User: What surface of the target does this nanobody cover? The target is a putative membrane protein from Photobacterium, possibly just one domain of it.

Target sequence: MVPASDLELSFTGDCWIDIRDANGKRLDTGIKKAGDVLKLDGAEPFKVVLGAPGVVTMSYQGKPVDLSRYPAGKVARLKLPQ

Starting nanobody: EVQLVESGGGVVQPGGSLRLSCVASRISIKDMYIAWYRQTPGNQRDWLATITDDGHPSYADSVKGRFTVSRDNAKNTVYLQMNSLRPEDTALYYCRDFLNDYWGQGTLVTVSS

Predicted structure:
């Protein structure tokens, strides 16, 4: 049995990201493309930067993260858990 | 009040090189992510490169291998080294405080014979 990843992200378009865990470990960074899928684990809380949140679907511990509060064209910066 | 100022633009022949600077005032860039964009008339600003607070660069495919972003925190400056320039690189170049969405006024680069 494989446990679910702490963070999962999928992309429908270009989006720059930077994701670090509580220990400062960079879990992933750079430009992501449509169709990319990330499954990431690390020490909570995670610091997440999304260059284009409108193209991102993200879940934390299997639960969807609401990204609708971020204005179009704006960078999202969030911690998980919130 | 924070201000980003781009400089280093100018006229260069195809195949040439330019180094752009983005200097921050009033606060240190050490915690900033800085991005470079360019804009041609009638078009949206195109993302080119981002450098993280600890110096990890990322590039758009259109400039990868030709452009290099770097930072010098002691000089409060981010650089964009542009090599192998082509006429299609002609644009107004902006730096951006990526996380707080603050932009400089831009520096013009013209690549022409």
């Amino acid at each position: 049995m494989v446990p679910a990843s702490d963070l999962e992200l999928s992309f429908t378009g270009d989006c720059w990201i930077d994701i670090r865990d509580a220990n400062g470990k960079r879990l992933d960074t750079g430009i992501k493309k449509a169709g990319d899928v990330l499954k990431l684990d690390g020490a909570e809380p995670f610091k997440v930067v999304l260059g284009a949140p409108g193209v991102v679907t993200m879940s934390y511990q299997g639960k969807p993260v609401d990204l609708s509060r971020y204005p179009a064209g704006k960078v999202a910066r969030l911690k998980l858990p919130q | 009040e924070v201000q980003l100022v781009e400089s280093g633009g100018g006229v260069v022949q195809p195949g040439g090189s330019l180094r752009l600077s983005c200097v921050a005032s009033r606060i240190s860039i050490k915690d900033m992510y800085i991005a470079w964009y360019r804009q041609t008339p009638g078009n949206q600003r195109d993302w080119l490169a981002t450098i993280t607070d600890d110096g990890h660069p990322s590039y758009a495919d259109s400039v990868k291998g030709r452009f290099t972003v770097s930072r010098d925190n002691a000089k409060n400056t981010v650089y964009l080294q542009m090599n192998s320039l082509r006429p299609e690189d002609t644009a107004l170049y902006y730096c951006r405080d990526f996380l707080n969405d603050y932009w400089g006024q831009g520096t013009l680069v013209t690549v022409s014979s």

Model: It covers a patch of strands and adjoining loops. The target presents Trp16 and Ile31, a charged group of Asp18, Arg20 and Arg26, and a stretch including Val49, Val75 and Arg77. Numbering runs sequentially along each chain, with no antibody scheme. All structures and binding outcomes here are predicted, not measured.

User: What happens with Y33F in CDR1 and D53A in CDR2?

Model: The candidate ranks far lower. In the starting design, Tyr33 rests against the target's Trp16 and Asp18 and hydrogen-bonds to Asp18 and Arg20, while Asp53 forms a salt bridge with Arg20. Phenylalanine lacks the hydroxyl and alanine the charge, so both mutations plausibly weaken the hold on Arg20, though no reliable placement emerges to confirm it.

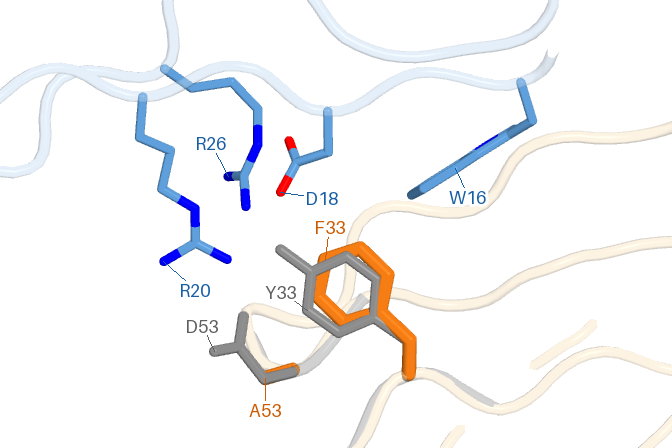
Y33F and D53A overlaid on the earlier pose, with old side chains gray, new ones orange, and the target's Trp16, Asp18, Arg20 and Arg26 blue. Here and below, any dashes link polar atoms that lie close in one sampled model; a bond that most other predictions lack is treated as absent in the text.

User: And T50D alone, in CDR2?

Model: It is predicted to bind far worse. The binder's Thr50 lies against the target's Trp16. Where aspartate would sit is uncertain, but burying a charge beside an indole ring is probably costly.

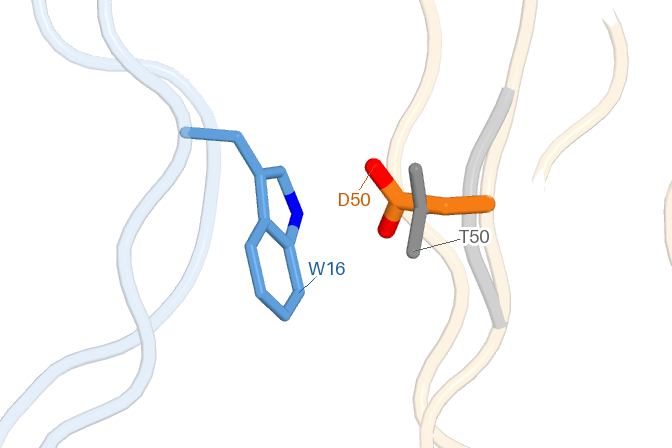
T50D overlaid on the earlier pose, beside the target's Trp16.

User: How about Y33L with L99D in CDR3?

Model: This pair is computed to be unfavorable. Leucine cannot make Tyr33's hydrogen bonds, and aspartate replaces a hydrophobic side chain touching the target's Val49 and Arg77. It might pair with that arginine, but the model is too uncertain to show this.

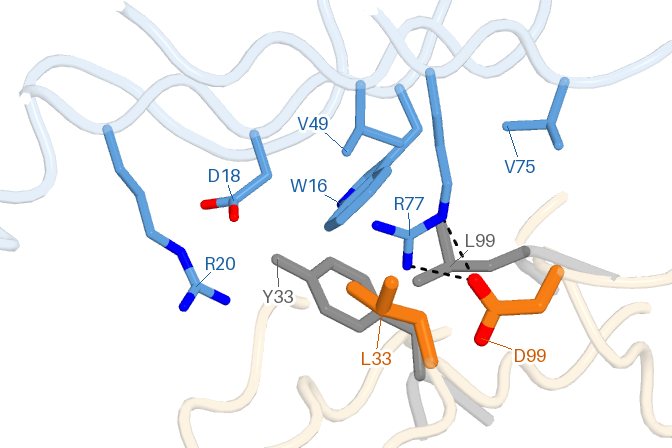
Y33L and L99D with the target's Trp16, Asp18, Arg20, Val49, Val75 and Arg77.

User: What about Y33D with S58G in CDR2?

Model: The modelled interaction gets much weaker. Glycine removes the hydroxyl through which Ser58 hydrogen-bonds to the target's Trp16, and Asp33 could bring a negative charge near the target's Asp18. Either might be responsible, as the candidate has no dependable binding geometry.

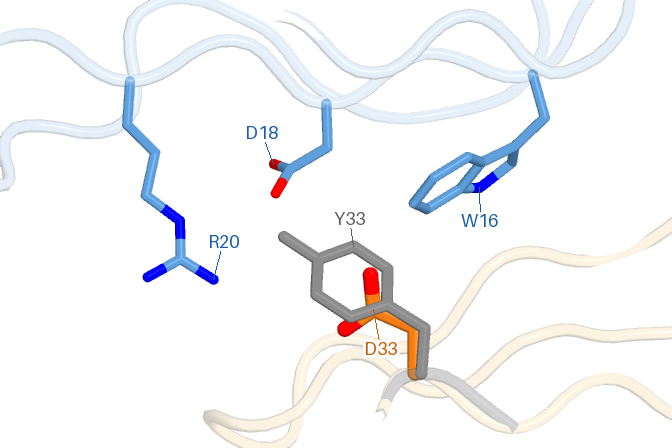
Y33D overlaid on the earlier pose, near the target's Trp16, Asp18 and Arg20.

User: How does T50I fare?

Model: It ranks higher and becomes the working design. Ile50 lies against the target's Trp16 as threonine does, and the binder's His56 gains contact with Thr29. Isoleucine keeps threonine's branched shape but replaces the hydroxyl with hydrocarbon. Together with the aspartate result, this suggests that the spot beside the indole prefers a nonpolar partner.

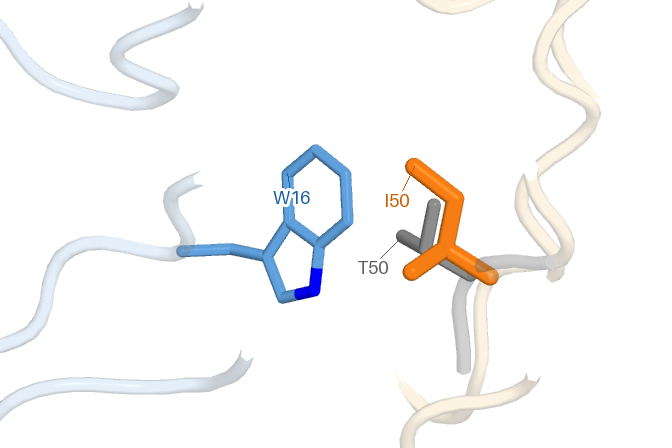
T50I beside the target's Trp16.

User: What do F98Y and L99F do in CDR3?

Model: They are predicted to improve binding, and both join the working design. Tyr98 keeps phenylalanine's contacts with the target's Trp16 and Val75, though not Gly51. Phe99 keeps leucine's contacts with Val49 and Arg77 and also reaches Val75. The broader ring may cover the valines better, but this candidate cannot separate the two mutations.

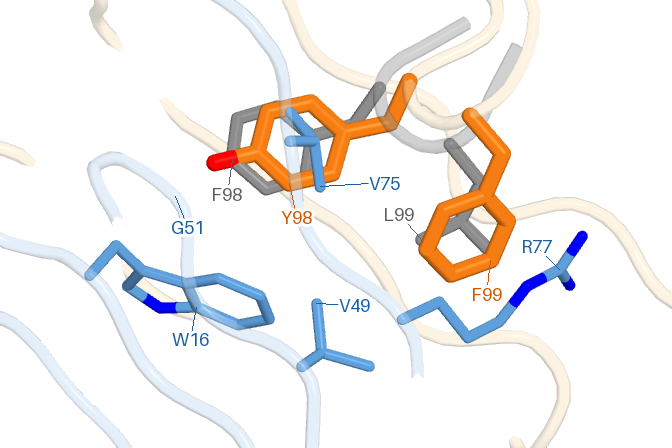
F98Y and L99F with the target's Trp16, Val49, Gly51, Val75 and Arg77.

User: And Y33R with R96Y in CDR3?

Model: That candidate ranks far below the working design. Tyr33 by now also touches the target's Val49, whereas the binder's Arg96 only grazes Gly73 and Val75. Arginine at 33 would lose the ring and could repel the target's Arg20, but the new contacts cannot be established.

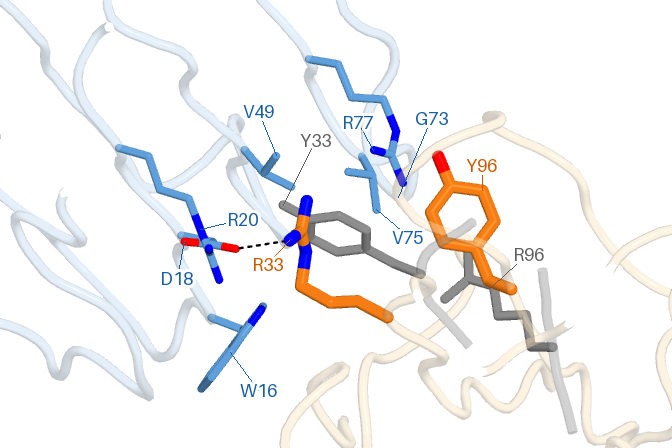
Y33R and R96Y with the target's Trp16, Asp18, Arg20, Val49, Gly73, Val75 and Arg77.

User: What comes of D54N in CDR2 with Y98M?

Model: Predicted binding is much worse. Asp54 forms salt bridges with the target's Arg20 and Arg26, which neutral asparagine cannot do. Methionine removes the flat ring lying against Trp16 and Val75. Both losses could matter, and no trustworthy complex emerges to distinguish them.

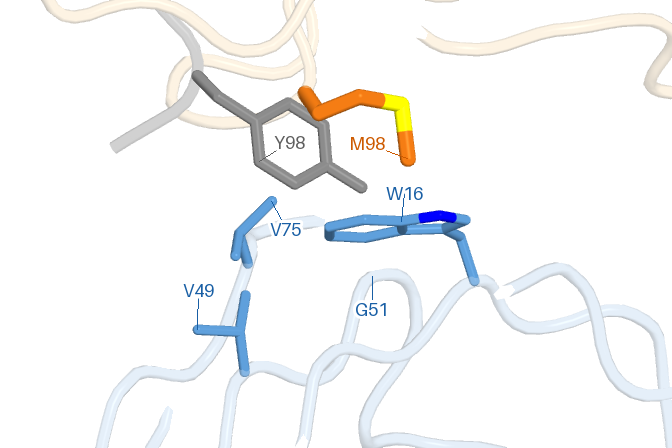
Y98M near the target's Trp16, Val49, Gly51 and Val75.

User: How about Y33H with D53L?

Model: The pair is computed to be strongly unfavorable. Histidine is shorter than tyrosine and may not reach the target's Asp18 and Arg20, while leucine gives up Asp53's salt bridge to Arg20. That reasoning rests on the old contacts, since the new arrangement is unresolved.

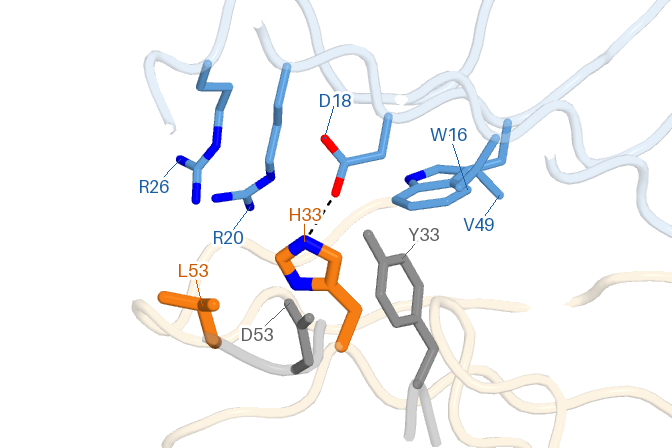
Y33H and D53L with the target's Trp16, Asp18, Arg20, Arg26 and Val49.

User: And S58R with Y98T?

Model: They are predicted to impair binding severely. Ser58 and Tyr98 both touch the target's Trp16, the serine also through a hydrogen bond. Arginine may be too bulky and threonine too short to replace them, although the prediction does not settle on a pose.

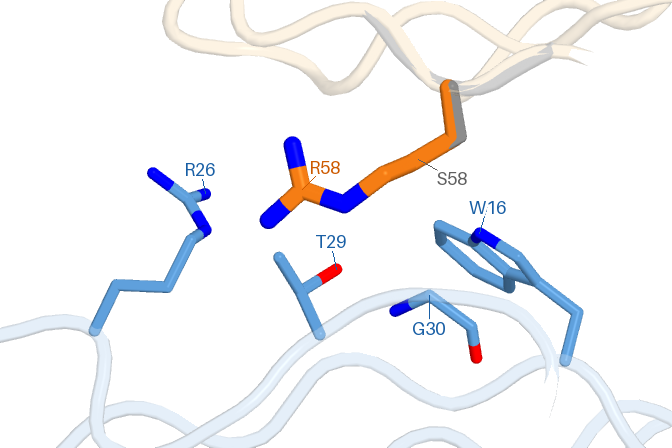
S58R overlaid on the earlier pose, near the target's Trp16, Arg26, Thr29 and Gly30.

User: What about T52D in CDR2 with F99L?

Model: This candidate ranks far lower. Thr52 touches the target's Trp16; aspartate drops that contact and forms salt bridges with Arg20 and Arg26, but sits close to the like-charged Asp18. Leu99 keeps Arg77 and loses both valines. The binder's Tyr33 also loses its hydrogen bond to Arg20, and His56 its contact with Thr29. The added salt bridges apparently cannot make up for all this.

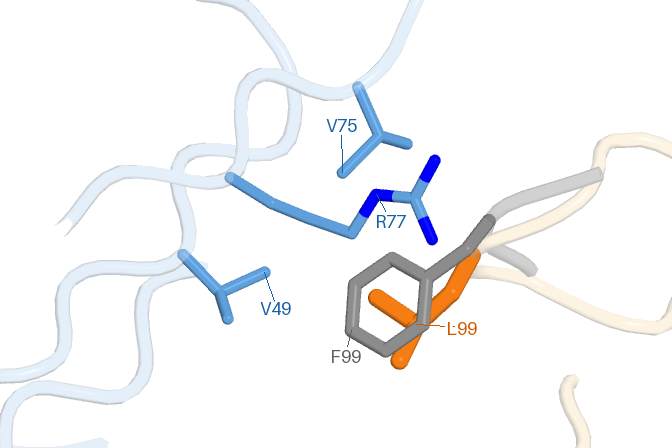
F99L with the target's Val49, Val75 and Arg77.

User: How do H56F in CDR2 and D101L in CDR3 do?

Model: The modelled interaction gets stronger, so the working design takes both. Phe56 lies against the target's Arg26 and Thr29, as histidine does. Asp101, initially salt-bridged to the target's Lys74, only brushes it by this stage, and Leu101 makes no consistent contact. The framework's Trp47 loses touch with the target's Trp16. These contacts do not explain the gain, and either mutation could be responsible.

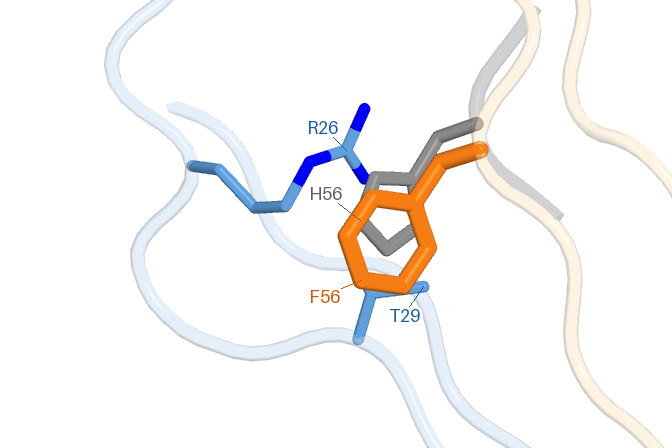
H56F beside the target's Arg26 and Thr29.

User: What does F99V do alone?

Model: It is predicted to bind worse. Phe99 spans the target's Val49, Val75 and Arg77, but valine reaches only Arg77. The binder's Asp53 also ends up near the target's Asp18, a like charge. Since this mutation comes alone, it is good evidence that position 99 benefits from a larger side chain.

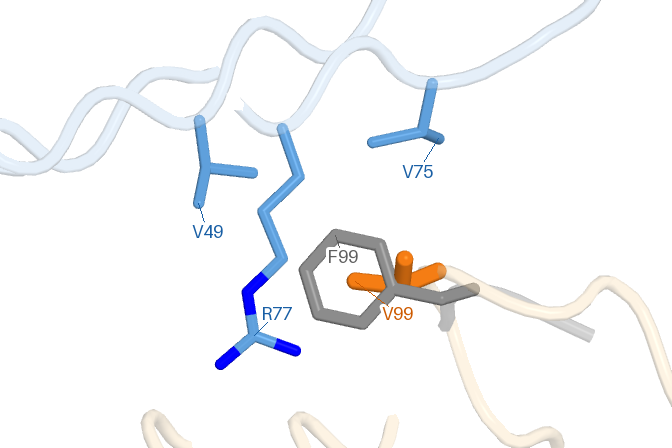
F99V with the target's Val49, Val75 and Arg77.

User: And S58D with F99L?

Model: The candidate ranks lower. Asp58 retains serine's hydrogen bond to the target's Trp16 but not its snug contact with that residue. Leu99 touches Val49 and Arg77 yet misses Val75, and Asp53 again approaches the target's Asp18. This fits a preference for phenylalanine at 99, though S58D may contribute.

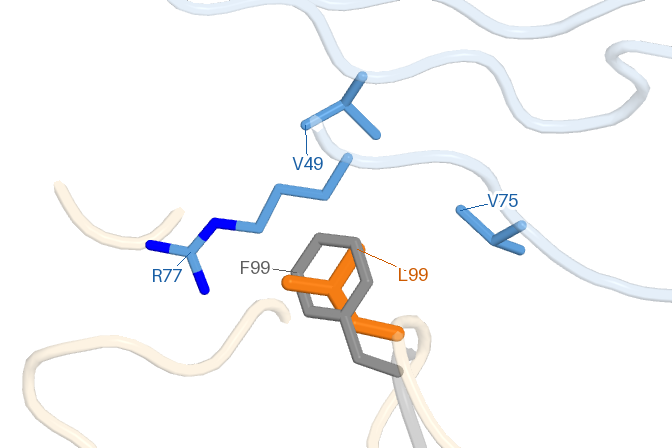
F99L near the target's Val49, Val75 and Arg77.

User: What happens with T52G and Y98W?

Model: The modelled interaction gets far weaker. Glycine removes the side chain that Thr52 sets against the target's Trp16. Tyr98 now fits among Trp16, Val49 and Val75, where tryptophan may be too large. With the binder's position uncertain, both explanations are tentative.

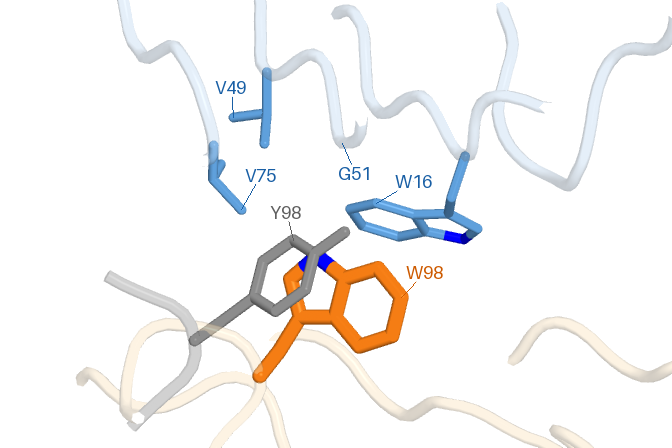
Y98W with the target's Trp16, Val49, Gly51 and Val75.

User: How about Y33E with F56W?

Model: That is computed to be highly unfavorable. Glutamate replaces Tyr33's ring with a charge that could repel the target's Asp18, and tryptophan enlarges the ring against Arg26 and Thr29. The complex is too poorly defined to tell which matters more.

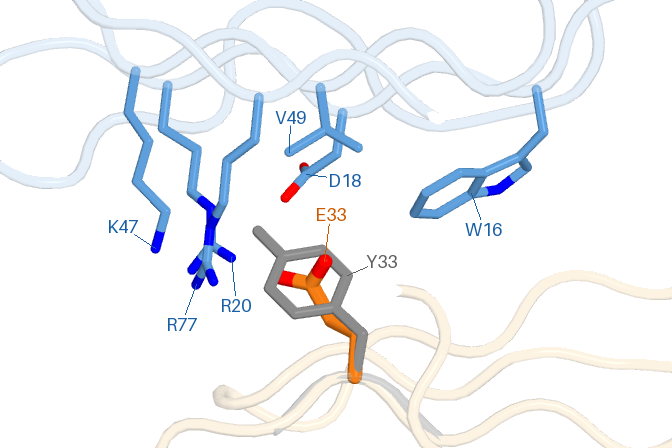
Y33E overlaid on the earlier pose, near the target's Trp16, Asp18, Arg20, Val49 and Arg77.

User: And D54P with Y98W?

Model: Binding is predicted to be far worse. Proline removes Asp54's salt bridges to the target's Arg20 and Arg26 and may distort CDR2. Tryptophan could again crowd Tyr98's place by Trp16 and the valines, but there is no credible pose to check.

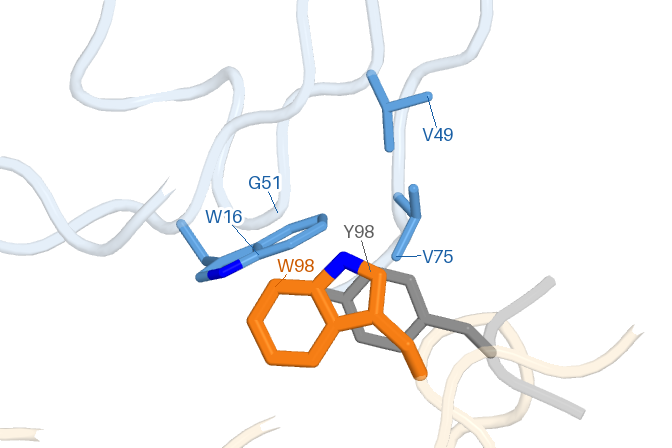
Y98W near the target's Trp16, Val49, Gly51 and Val75.

User: Which design comes out best overall?

Model: The working design carrying T50I, H56F, F98Y, L99F and D101L. It ranks far higher than the start, and its interface is predicted with confidence.

Final nanobody: EVQLVESGGGVVQPGGSLRLSCVASRISIKDMYIAWYRQTPGNQRDWLAIITDDGFPSYADSVKGRFTVSRDNAKNTVYLQMNSLRPEDTALYYCRDYFNLYWGQGTLVTVSS

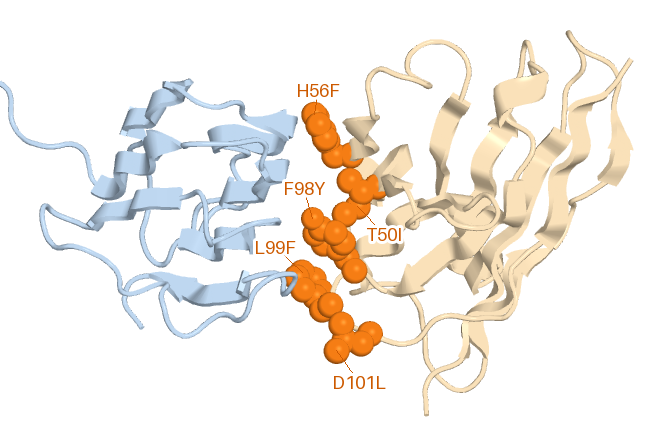
The final complex, with the target pale blue, the binder pale orange and the side chains that differ from the start as orange spheres.

User: So what does this target want from a binder?

Model: The predictions favor close, uncharged company for the target's Trp16, supplied by the binder's Tyr33, Ile50, Thr52, Ser58 and Tyr98. The clearest case is position 50, where isoleucine ranks above threonine and aspartate far below it. They also favor phenylalanine at 99, broad enough to span the target's Val49, Val75 and Arg77.

On the charged side, they favor keeping Asp53 against the target's Arg20, Asp54 against Arg20 and Arg26, and Tyr33, which combines ring contacts with hydrogen bonds to Asp18 and Arg20. Every candidate replacing one of these ranks lower, although each carries a second mutation. Phe56 against the target's Arg26 and Thr29 is compatible with better predicted binding, but its effect cannot be separated from that of Leu101.

The predictions argue against putting charge beside Trp16, adding acid close to Asp18, shrinking position 99, and, less certainly, replacing the ring at 98 with methionine, threonine or tryptophan.